Substitutions in a nanobody designed against an Actinomycetaceae antibiotic biosynthesis monooxygenase

The starting design was a 124-residue nanobody that lay against an antibiotic biosynthesis monooxygenase from Actinomycetaceae, chiefly through its CDR3 loop. All structures, and every gain, loss or neutral effect described here, were computed rather than measured.

Target sequence: MTFVNICALSYPQGAEKMIEERFAHRAEMVDTMEGFRAFKLLRPVEGENRYYVVTEWESEEAFNKYMEWRDTRPDPAKQPQNTGMEITLMNFETVEDTEVAGK

Starting nanobody sequence: QVQLVESGGSLVQPGGSLRLSCAASGRTLSNYIVGWFRQAPGKEREFVAAIIMRSGRTNYADSAKGRFTLSRDNTKNTVYLQMNSLKPDDTAVYYCAALKVIPGADDDFYVPYWGQGTQVTVSS

The predicted pose of the binder on its target:
Amino acid sequence: MTFVNICALSYPQGAEKMIEERFAHRAEMVDTMEGFRAFKLLRPVEGENRYYVVTEWESEEAFNKYMEWRDTRPDPAKQPQNTGMEITLMNFETVEDTEVAGK
Amino acid sequence: QVQLVESGGSLVQPGGSLRLSCAASGRTLSNYIVGWFRQAPGKEREFVAAIIMRSGRTNYADSAKGRFTLSRDNTKNTVYLQMNSLKPDDTAVYYCAALKVIPGADDDFYVPYWGQGTQVTVSS
């Protein structure tokens, strides 16, 4: 059983390329965290209008440790920009996870 | 979404003190970074001070160190900026912002939620 955090990003029209480029150039620091398993950035296609930033963790404890560290990382002296974005955070536990063996 | 209302801005003499309040509604502040920023006429908005609500760790701009103090009251979902030894150069609109990090993103990719601002005027 794994813990999944989804950050849903609502965004202004025209921001799609900026968002995708920002994540393509990320430092991948989350990838080095203990208990980290997977990262996905999902572009909306139909039925949803927001990007989903998905991180998967061995446990909720691993995610909480990441967040404690992550909150120390922003430099508040760099002025926050009004991006026109809104976020919603959603947490899940994986109940069913089918792995494809050797395919 | 978190909504912020600043209060406490006033006219004060040089050397005086003020306490600004940033009251939050809609969400608790426990998972945000809360910052104070200010903007004087004709200038860009500048950082004053911030508190990481999860840990209580604070960070101050050089212009604020030794004069300004952040504190929080979790039961009132409120952050305070105590400003002492005020100078005319401190005259500005002071804004509170709640900053939400995006898990998995780089350090500086986050979403700010701004209050409307409160005017501080330091004049003899």
């Amino acid at each position: 059983m794994t813990f999944v955090n989804i950050c849903a990003l609502s965004y202004p029209q025209g921001a799609e390329k900026m968002i995708e480029e920002r994540f393509a150039h990320r430092a991948e620091m989350v990838d080095t965290m203990e208990g980290f398993r997977a990262f996905k950035l999902l572009r909306p296609v139909e039925g949803e209008n927001r990007y989903y930033v998905v991180t998967e963790w061995e446990s909720e404890e691993a995610f909480n440790k990441y967040m404690e560290w992550r909150d120390t990382r922003p430099d508040p002296a760099k002025q926050p920009q009004n991006t026109g974005m809104e976020i919603t955070l959603m947490n899940f536990e994986t109940v069913e996870d089918t792995e494809v063996a050797g395919k | 979404q978190v909504q912020l209302v600043e209060s406490g801005g006033s006219l004060v003499q040089p050397g005086g003190s003020l306490r600004l309040s940033c009251a939050a509604s809609g969400r608790t502040l426990s998972n945000y970074i809360v910052g104070w920023f200010r903007q004087a006429p004709g200038k860009e908005r500048e950082f004053v001070a911030a508190i990481i609500m999860r840990s209580g760790r604070t960070n101050y701009a050089d212009s604020a160190k030794g004069r300004f103090t952040l504190s929080r009251d979790n039961t009132k979902n409120t952050v305070y900026l105590q400003m002492n030894s005020l100078k005319p150069d401190d005259t500005a609109v002071y804004y509170c912002a709640a900053l939400k990090v995006i898990p998995g993103a780089d350090d500086d990719f986050y979403v700010p939620y701004w209050g409307q601002g409160t005017q501080v005027t330091v004049s003899s």

Residues are numbered sequentially along each chain, not by an antibody scheme. Binder I102 and P103 reached a hydrophobic patch formed by target C7, L9, F63, M67 and L89. The acidic binder residues D106, D107 and D108 paired with target R22, R73 and K78, respectively. CDR1 and CDR2 met the helix bearing target D71, while framework residues covered the target loop from P76 to P80.

The first mutant, V101P, was predicted to bind less tightly than the starting design. Binder V101 had packed against target R70 and P74, whereas proline only grazed M67, R70 and I87. Its ring probably provided less useful packing and constrained the CDR3 backbone.

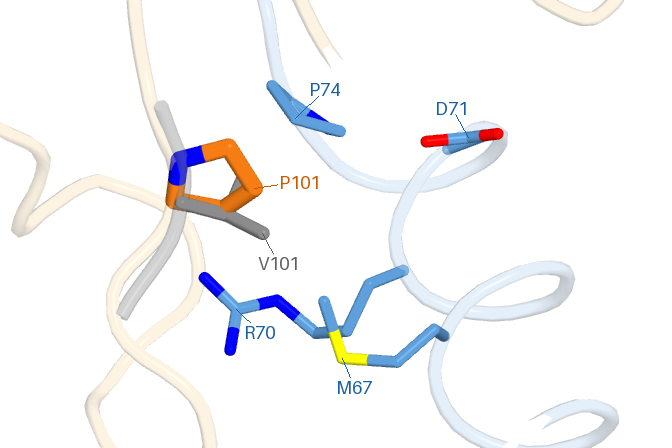
V101P is shown with target M67, R70, D71 and P74, with the old side chain gray, the new one orange and target residues blue. In every panel, a dashed line is a polar contact in that particular model; a bond that most other predictions lack is treated as absent in the text.

For Y110W, the prediction was essentially no difference. Tryptophan kept the tyrosine's contacts with target P74 and P80 and added D75 and P76, but binder D107 lost a backbone hydrogen bond to target R70. The larger ring appeared to bring no net benefit, and the starting design was retained.

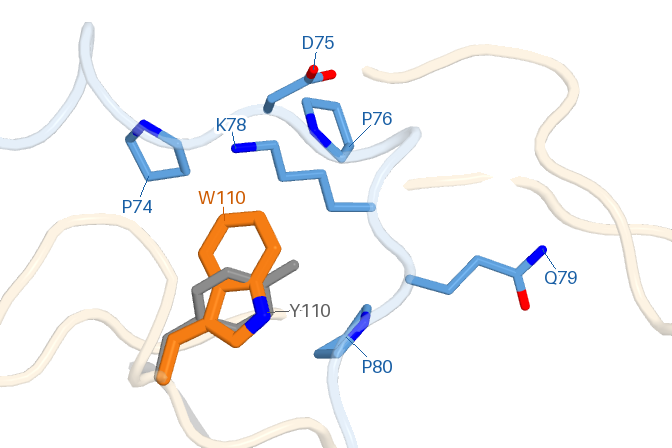
Y110W is shown beside target P74, D75, P76 and P80.

In the model, K100I/V101L raised affinity, and it became the best design so far. Binder I100 packed on target I87 and L89 as lysine had, while L101 contacted R70 and D71 instead of R70 and P74. An uncharged side chain plausibly suited the hydrophobic pair better, although the two substitutions were not tested separately.

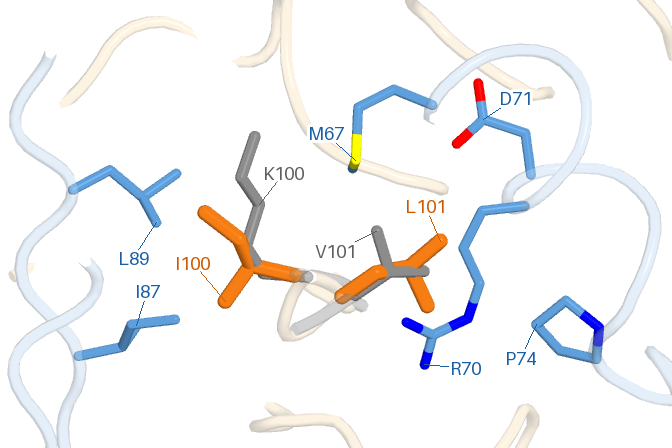
K100I and V101L are shown with target R70, D71, P74, I87 and L89.

The binding prediction for I52H/A105L was a large loss. Histidine still packed on target D71. Leucine extended from target F23 to R22 and R26, but lacked alanine's backbone hydrogen bond to R70. The pose shifted, and binder R54 lost its salt bridge to D71. Crowding at position 105 was a possible cause, though either substitution could have contributed.

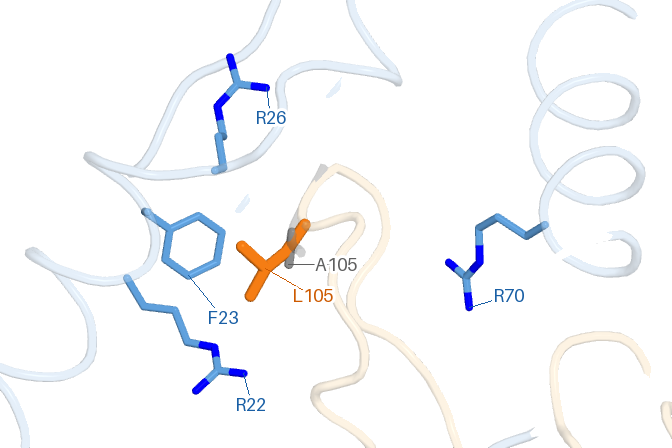
A105L is shown with target R22, F23, R26 and R70.

With I33R/D107Y, computed binding fell far below that of the best design so far. Binder R33 traded packing on target D71 for backbone contacts at R70 and P74 and packing on P76. Y107 packed on P74, giving up aspartate's salt bridge to R73 and backbone hydrogen bond to R70. Adding a positive charge and removing a negative one probably suited this arginine-rich surface poorly.

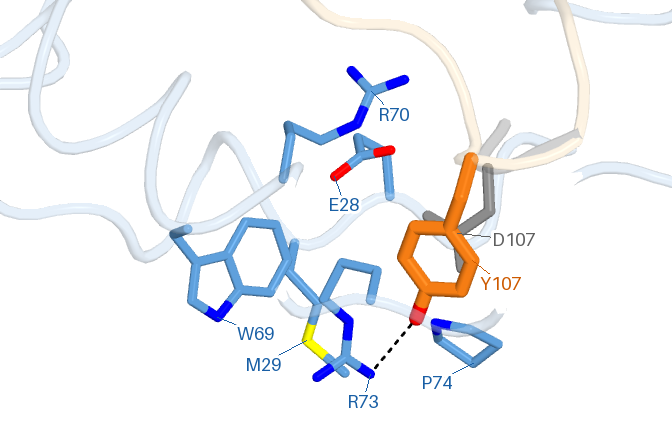
D107Y is shown with target R70, R73 and P74.

The I102V mutant was expected to bind more tightly than the best design so far, and replaced it. Valine no longer reached target C7, but kept the packing on L9 and F23 and the backbone hydrogen bond to R70. Binder L101 gained contact with target P74, and P103 with L89. Some polar contacts were lost, but the smaller side chain may have let the loop settle better.

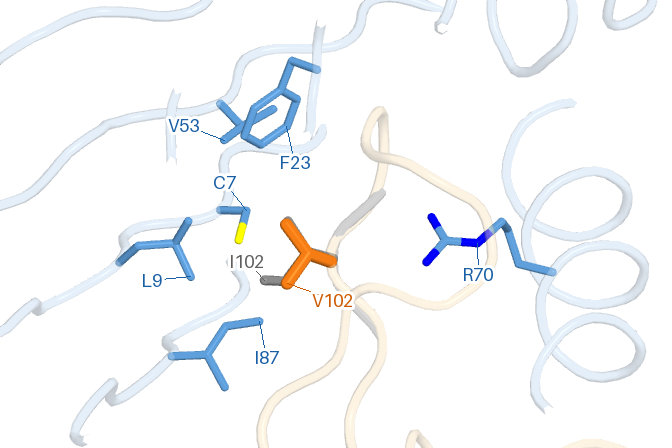
I102V is shown with target C7, L9, F23 and R70.

For P103L/Y113H, the computed result was much weaker binding. Leucine kept target F63 and M67 and added Y66, but lost proline's contacts with C7 and L89. Binder Y113 had packed on and hydrogen-bonded to target E86 and I87, whereas histidine made no stable contact. Both sites thus gave up interactions, and their shares of the effect could not be separated.

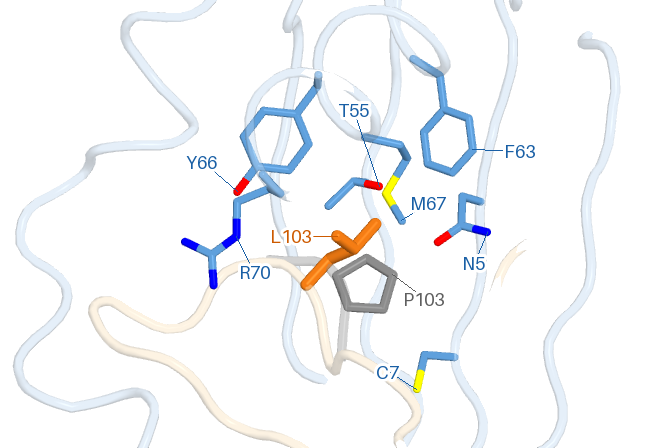
P103L is shown with target C7, F63, Y66 and M67.

According to the model, A105M lowered affinity sharply. Methionine kept alanine's contact with target F23 and added packing on R22 and a backbone hydrogen bond to R70. However, binder V102 came away from target L9 and F23, and L101 from P74. The extra bulk seemed to displace neighboring residues, consistent with the earlier mutant containing A105L.

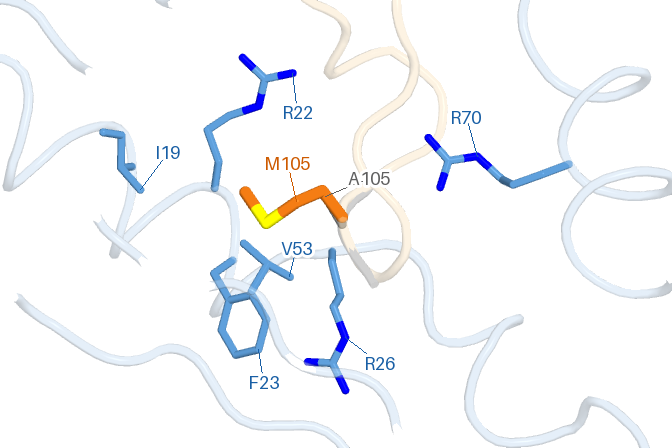
A105M is shown with target R22, F23 and R70.

The predicted effect of I52V was a loss. Both side chains packed on target D71. Farther away, binder F109 lost contact with target F23 and D106 gained a hydrogen bond to H25. The local contacts did not explain the result.

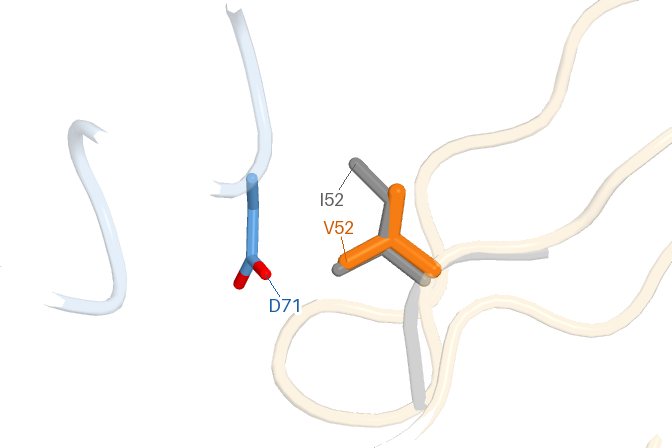
I52V is shown beside target D71.

With N31S/R57L, modelled binding went down. Binder N31 and R57 had only brushed target L89 and T72, respectively, and neither replacement held a stable contact. Such marginal changes gave no clear reason for the decline.

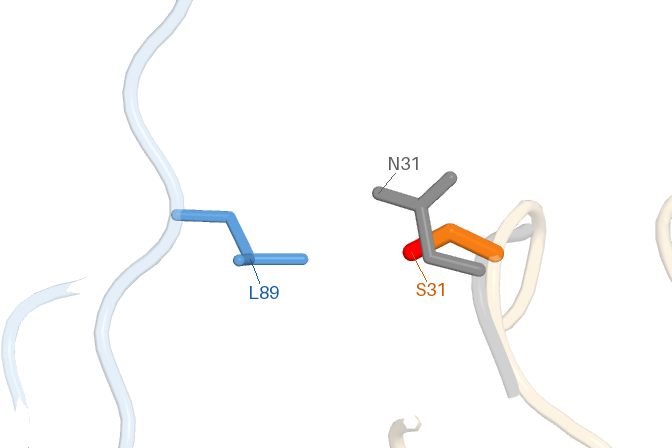
N31S is shown near target L89.

The V111F mutant was predicted to bind far less tightly than the best design so far. Phenylalanine kept valine's packing on target M85 and I87 and added T83. Binder V102 moved from target L9 toward C7 and V53, while I33 and L101 lost D71. The ring may have been accommodated only by disturbing the rest of the loop.

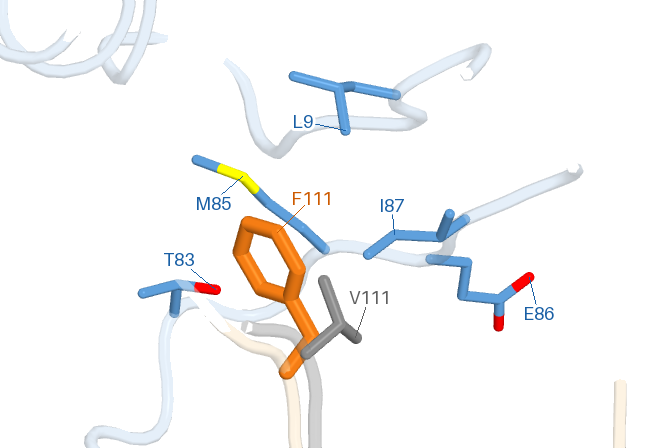
V111F is shown with target L9, T83, M85 and I87.

For L101R, the prediction was much poorer binding. Leucine had packed across target M67, R70, D71 and P74. Arginine contacted only R70, hydrogen-bonding to its backbone but bringing two positive charges close together. Repulsion and lost hydrophobic packing were the likely causes.

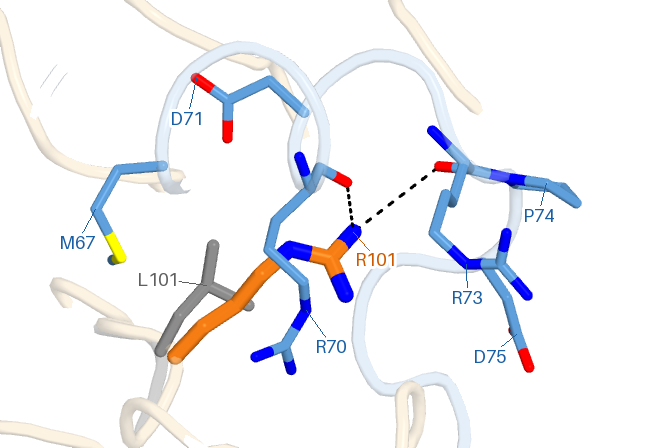
L101R is shown with target M67, R70, D71 and P74.

In the model, R54K greatly reduced affinity. Binder R54 had packed on target M67 and formed a salt bridge with D71, whereas lysine made only glancing contact with N64 and E68. Since the charge was unchanged, the site appeared to depend on arginine's reach and flat guanidinium group.

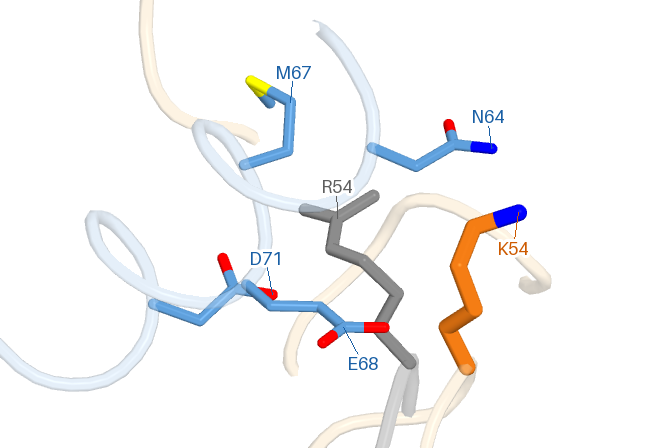
R54K is shown with target N64, M67, E68 and D71.

The binding prediction for I33N/V111M was a steep loss. Asparagine kept only a trace of isoleucine's packing on target D71. Methionine contacted target M85 and I87 as valine had, but nearby binder Y113 lost its hydrogen bond to E86. Added bulk at position 111 may have mattered, as with V111F, although I33N could also have been responsible.

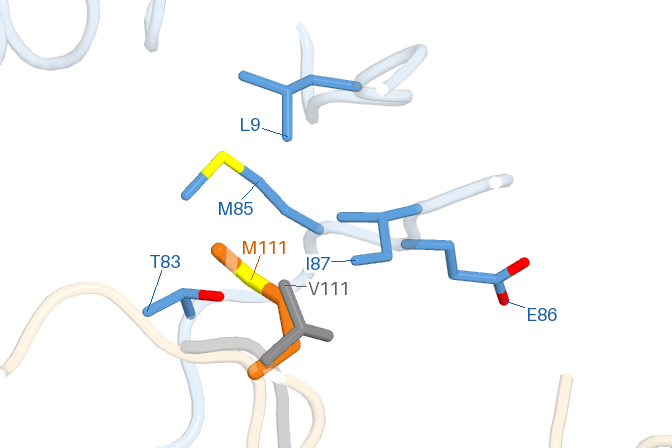
V111M is shown with target M85, E86 and I87.

With A50M/A105D, computed binding was far down on the best design so far. Methionine firmed up a faint contact with target P76. Aspartate kept target F23 and added a salt bridge to R22 and a backbone hydrogen bond to R70, yet binder I33 and L101 lost D71. The result again fitted limited room at position 105, though A50M was never tested alone.

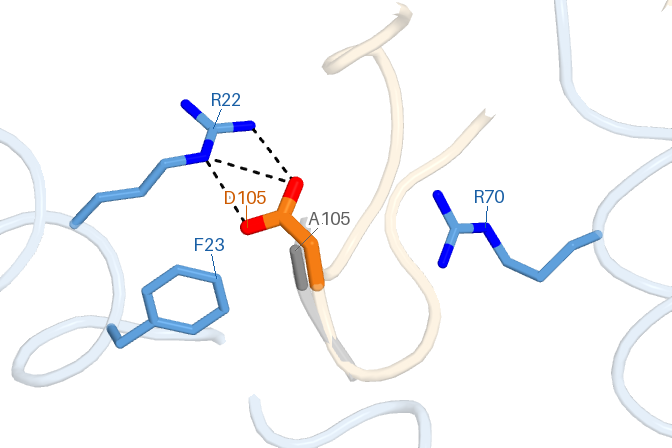
A105D is shown with target R22, F23 and R70.

The I33P/D106E mutant was expected to bind less tightly than the best design so far. Proline lost isoleucine's contact with target D71. Glutamate preserved the backbone hydrogen bonds to target R22 and R70 and added packing on H25, but lost the R22 salt bridge, and the pose shifted. The longer acid may have misplaced its charge, and proline may have distorted CDR1.

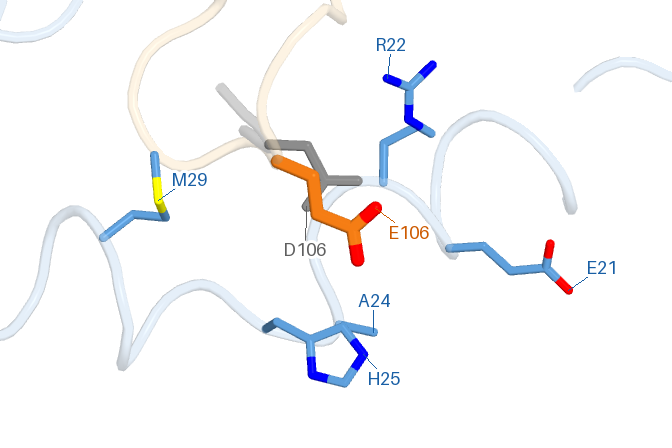
D106E is shown with target R22 and H25.

For Y32A/Y110N, the computed result was stronger binding, making it the best design so far. Binder position 32 had no stable target contact before or after. N110 exchanged tyrosine's packing on target P74 and P80 for a hydrogen bond to R70, and binder I33 moved from D71 to P74. With Y110W neutral, aromatic bulk seemed dispensable here, but an indirect contribution from Y32A could not be excluded.

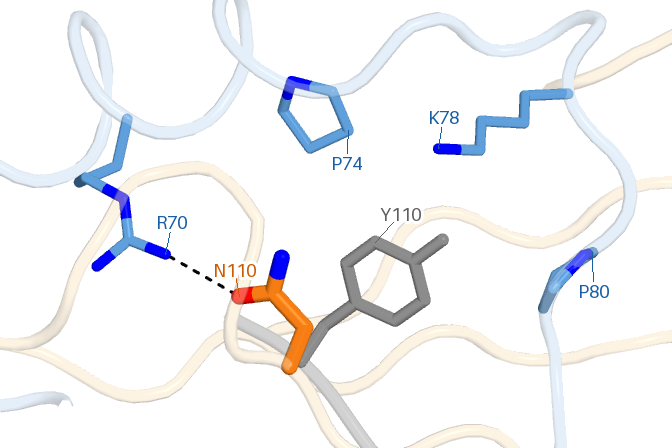
Y110N is shown with target R70, P74 and P80.

According to the model, G104Y/V111E weakened binding severely, and no reliable pose was obtained. Binder G104 had made a backbone hydrogen bond to target Y66, and V111 had packed on M85 and I87. Tyrosine may not have fitted in glycine's place, and glutamate would have put a charge against hydrophobic residues, but the new contacts could not be determined.

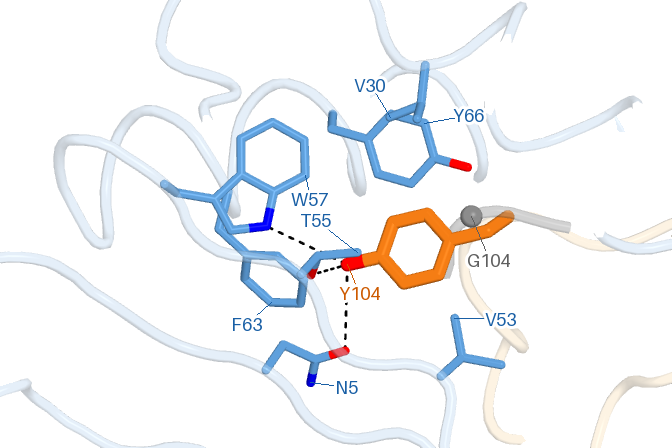
G104Y is shown with target V53, W57, F63 and Y66.

The best design overall carried Y32A/K100I/V101L/I102V/Y110N. It was predicted to bind far better than the starting design, and its interface was modelled with confidence.

Final nanobody sequence: QVQLVESGGSLVQPGGSLRLSCAASGRTLSNAIVGWFRQAPGKEREFVAAIIMRSGRTNYADSAKGRFTLSRDNTKNTVYLQMNSLKPDDTAVYYCAALILVPGADDDFNVPYWGQGTQVTVSS

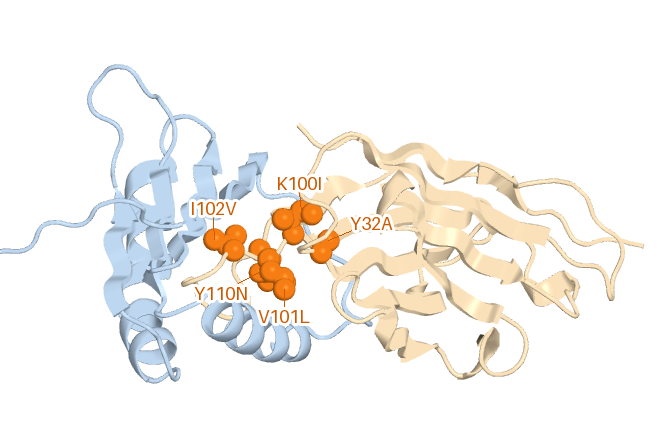
The final complex is shown with the target pale blue, the binder pale orange and the side chains that differ from the start as orange spheres.

Taken together, the predictions favored a compact CDR3 with closely fitted nonpolar side chains. Binder I100 lay on target I87, L101 on M67, R70 and D71, V102 on L9 and F23, and P103 on F63, M67 and L89. The best design kept small residues at G104 and A105, with valine at position 111 against target M85 and I87. Binder F109 packed on target R22, F23 and M85, and framework F37, F47 and W114 covered the P76 to P80 loop, although these four were never varied.

Around this core, the predictions favored arginine at binder position 54 for target D71, with isoleucine beside it at position 52. The best design also kept aspartates at 106 to 108 for target R22 and R73 and tyrosine at 113 for E86 and I87, and placed asparagine at 110 against R70. Support for these last choices was less direct, because they were changed only in pairs or, for D108, not at all. The predictions argued against larger side chains at positions 105 and 111, proline or a positive charge at 101, and lysine at 54. Extra contacts at the substituted residue were a poor guide, as they often came with losses elsewhere in the interface.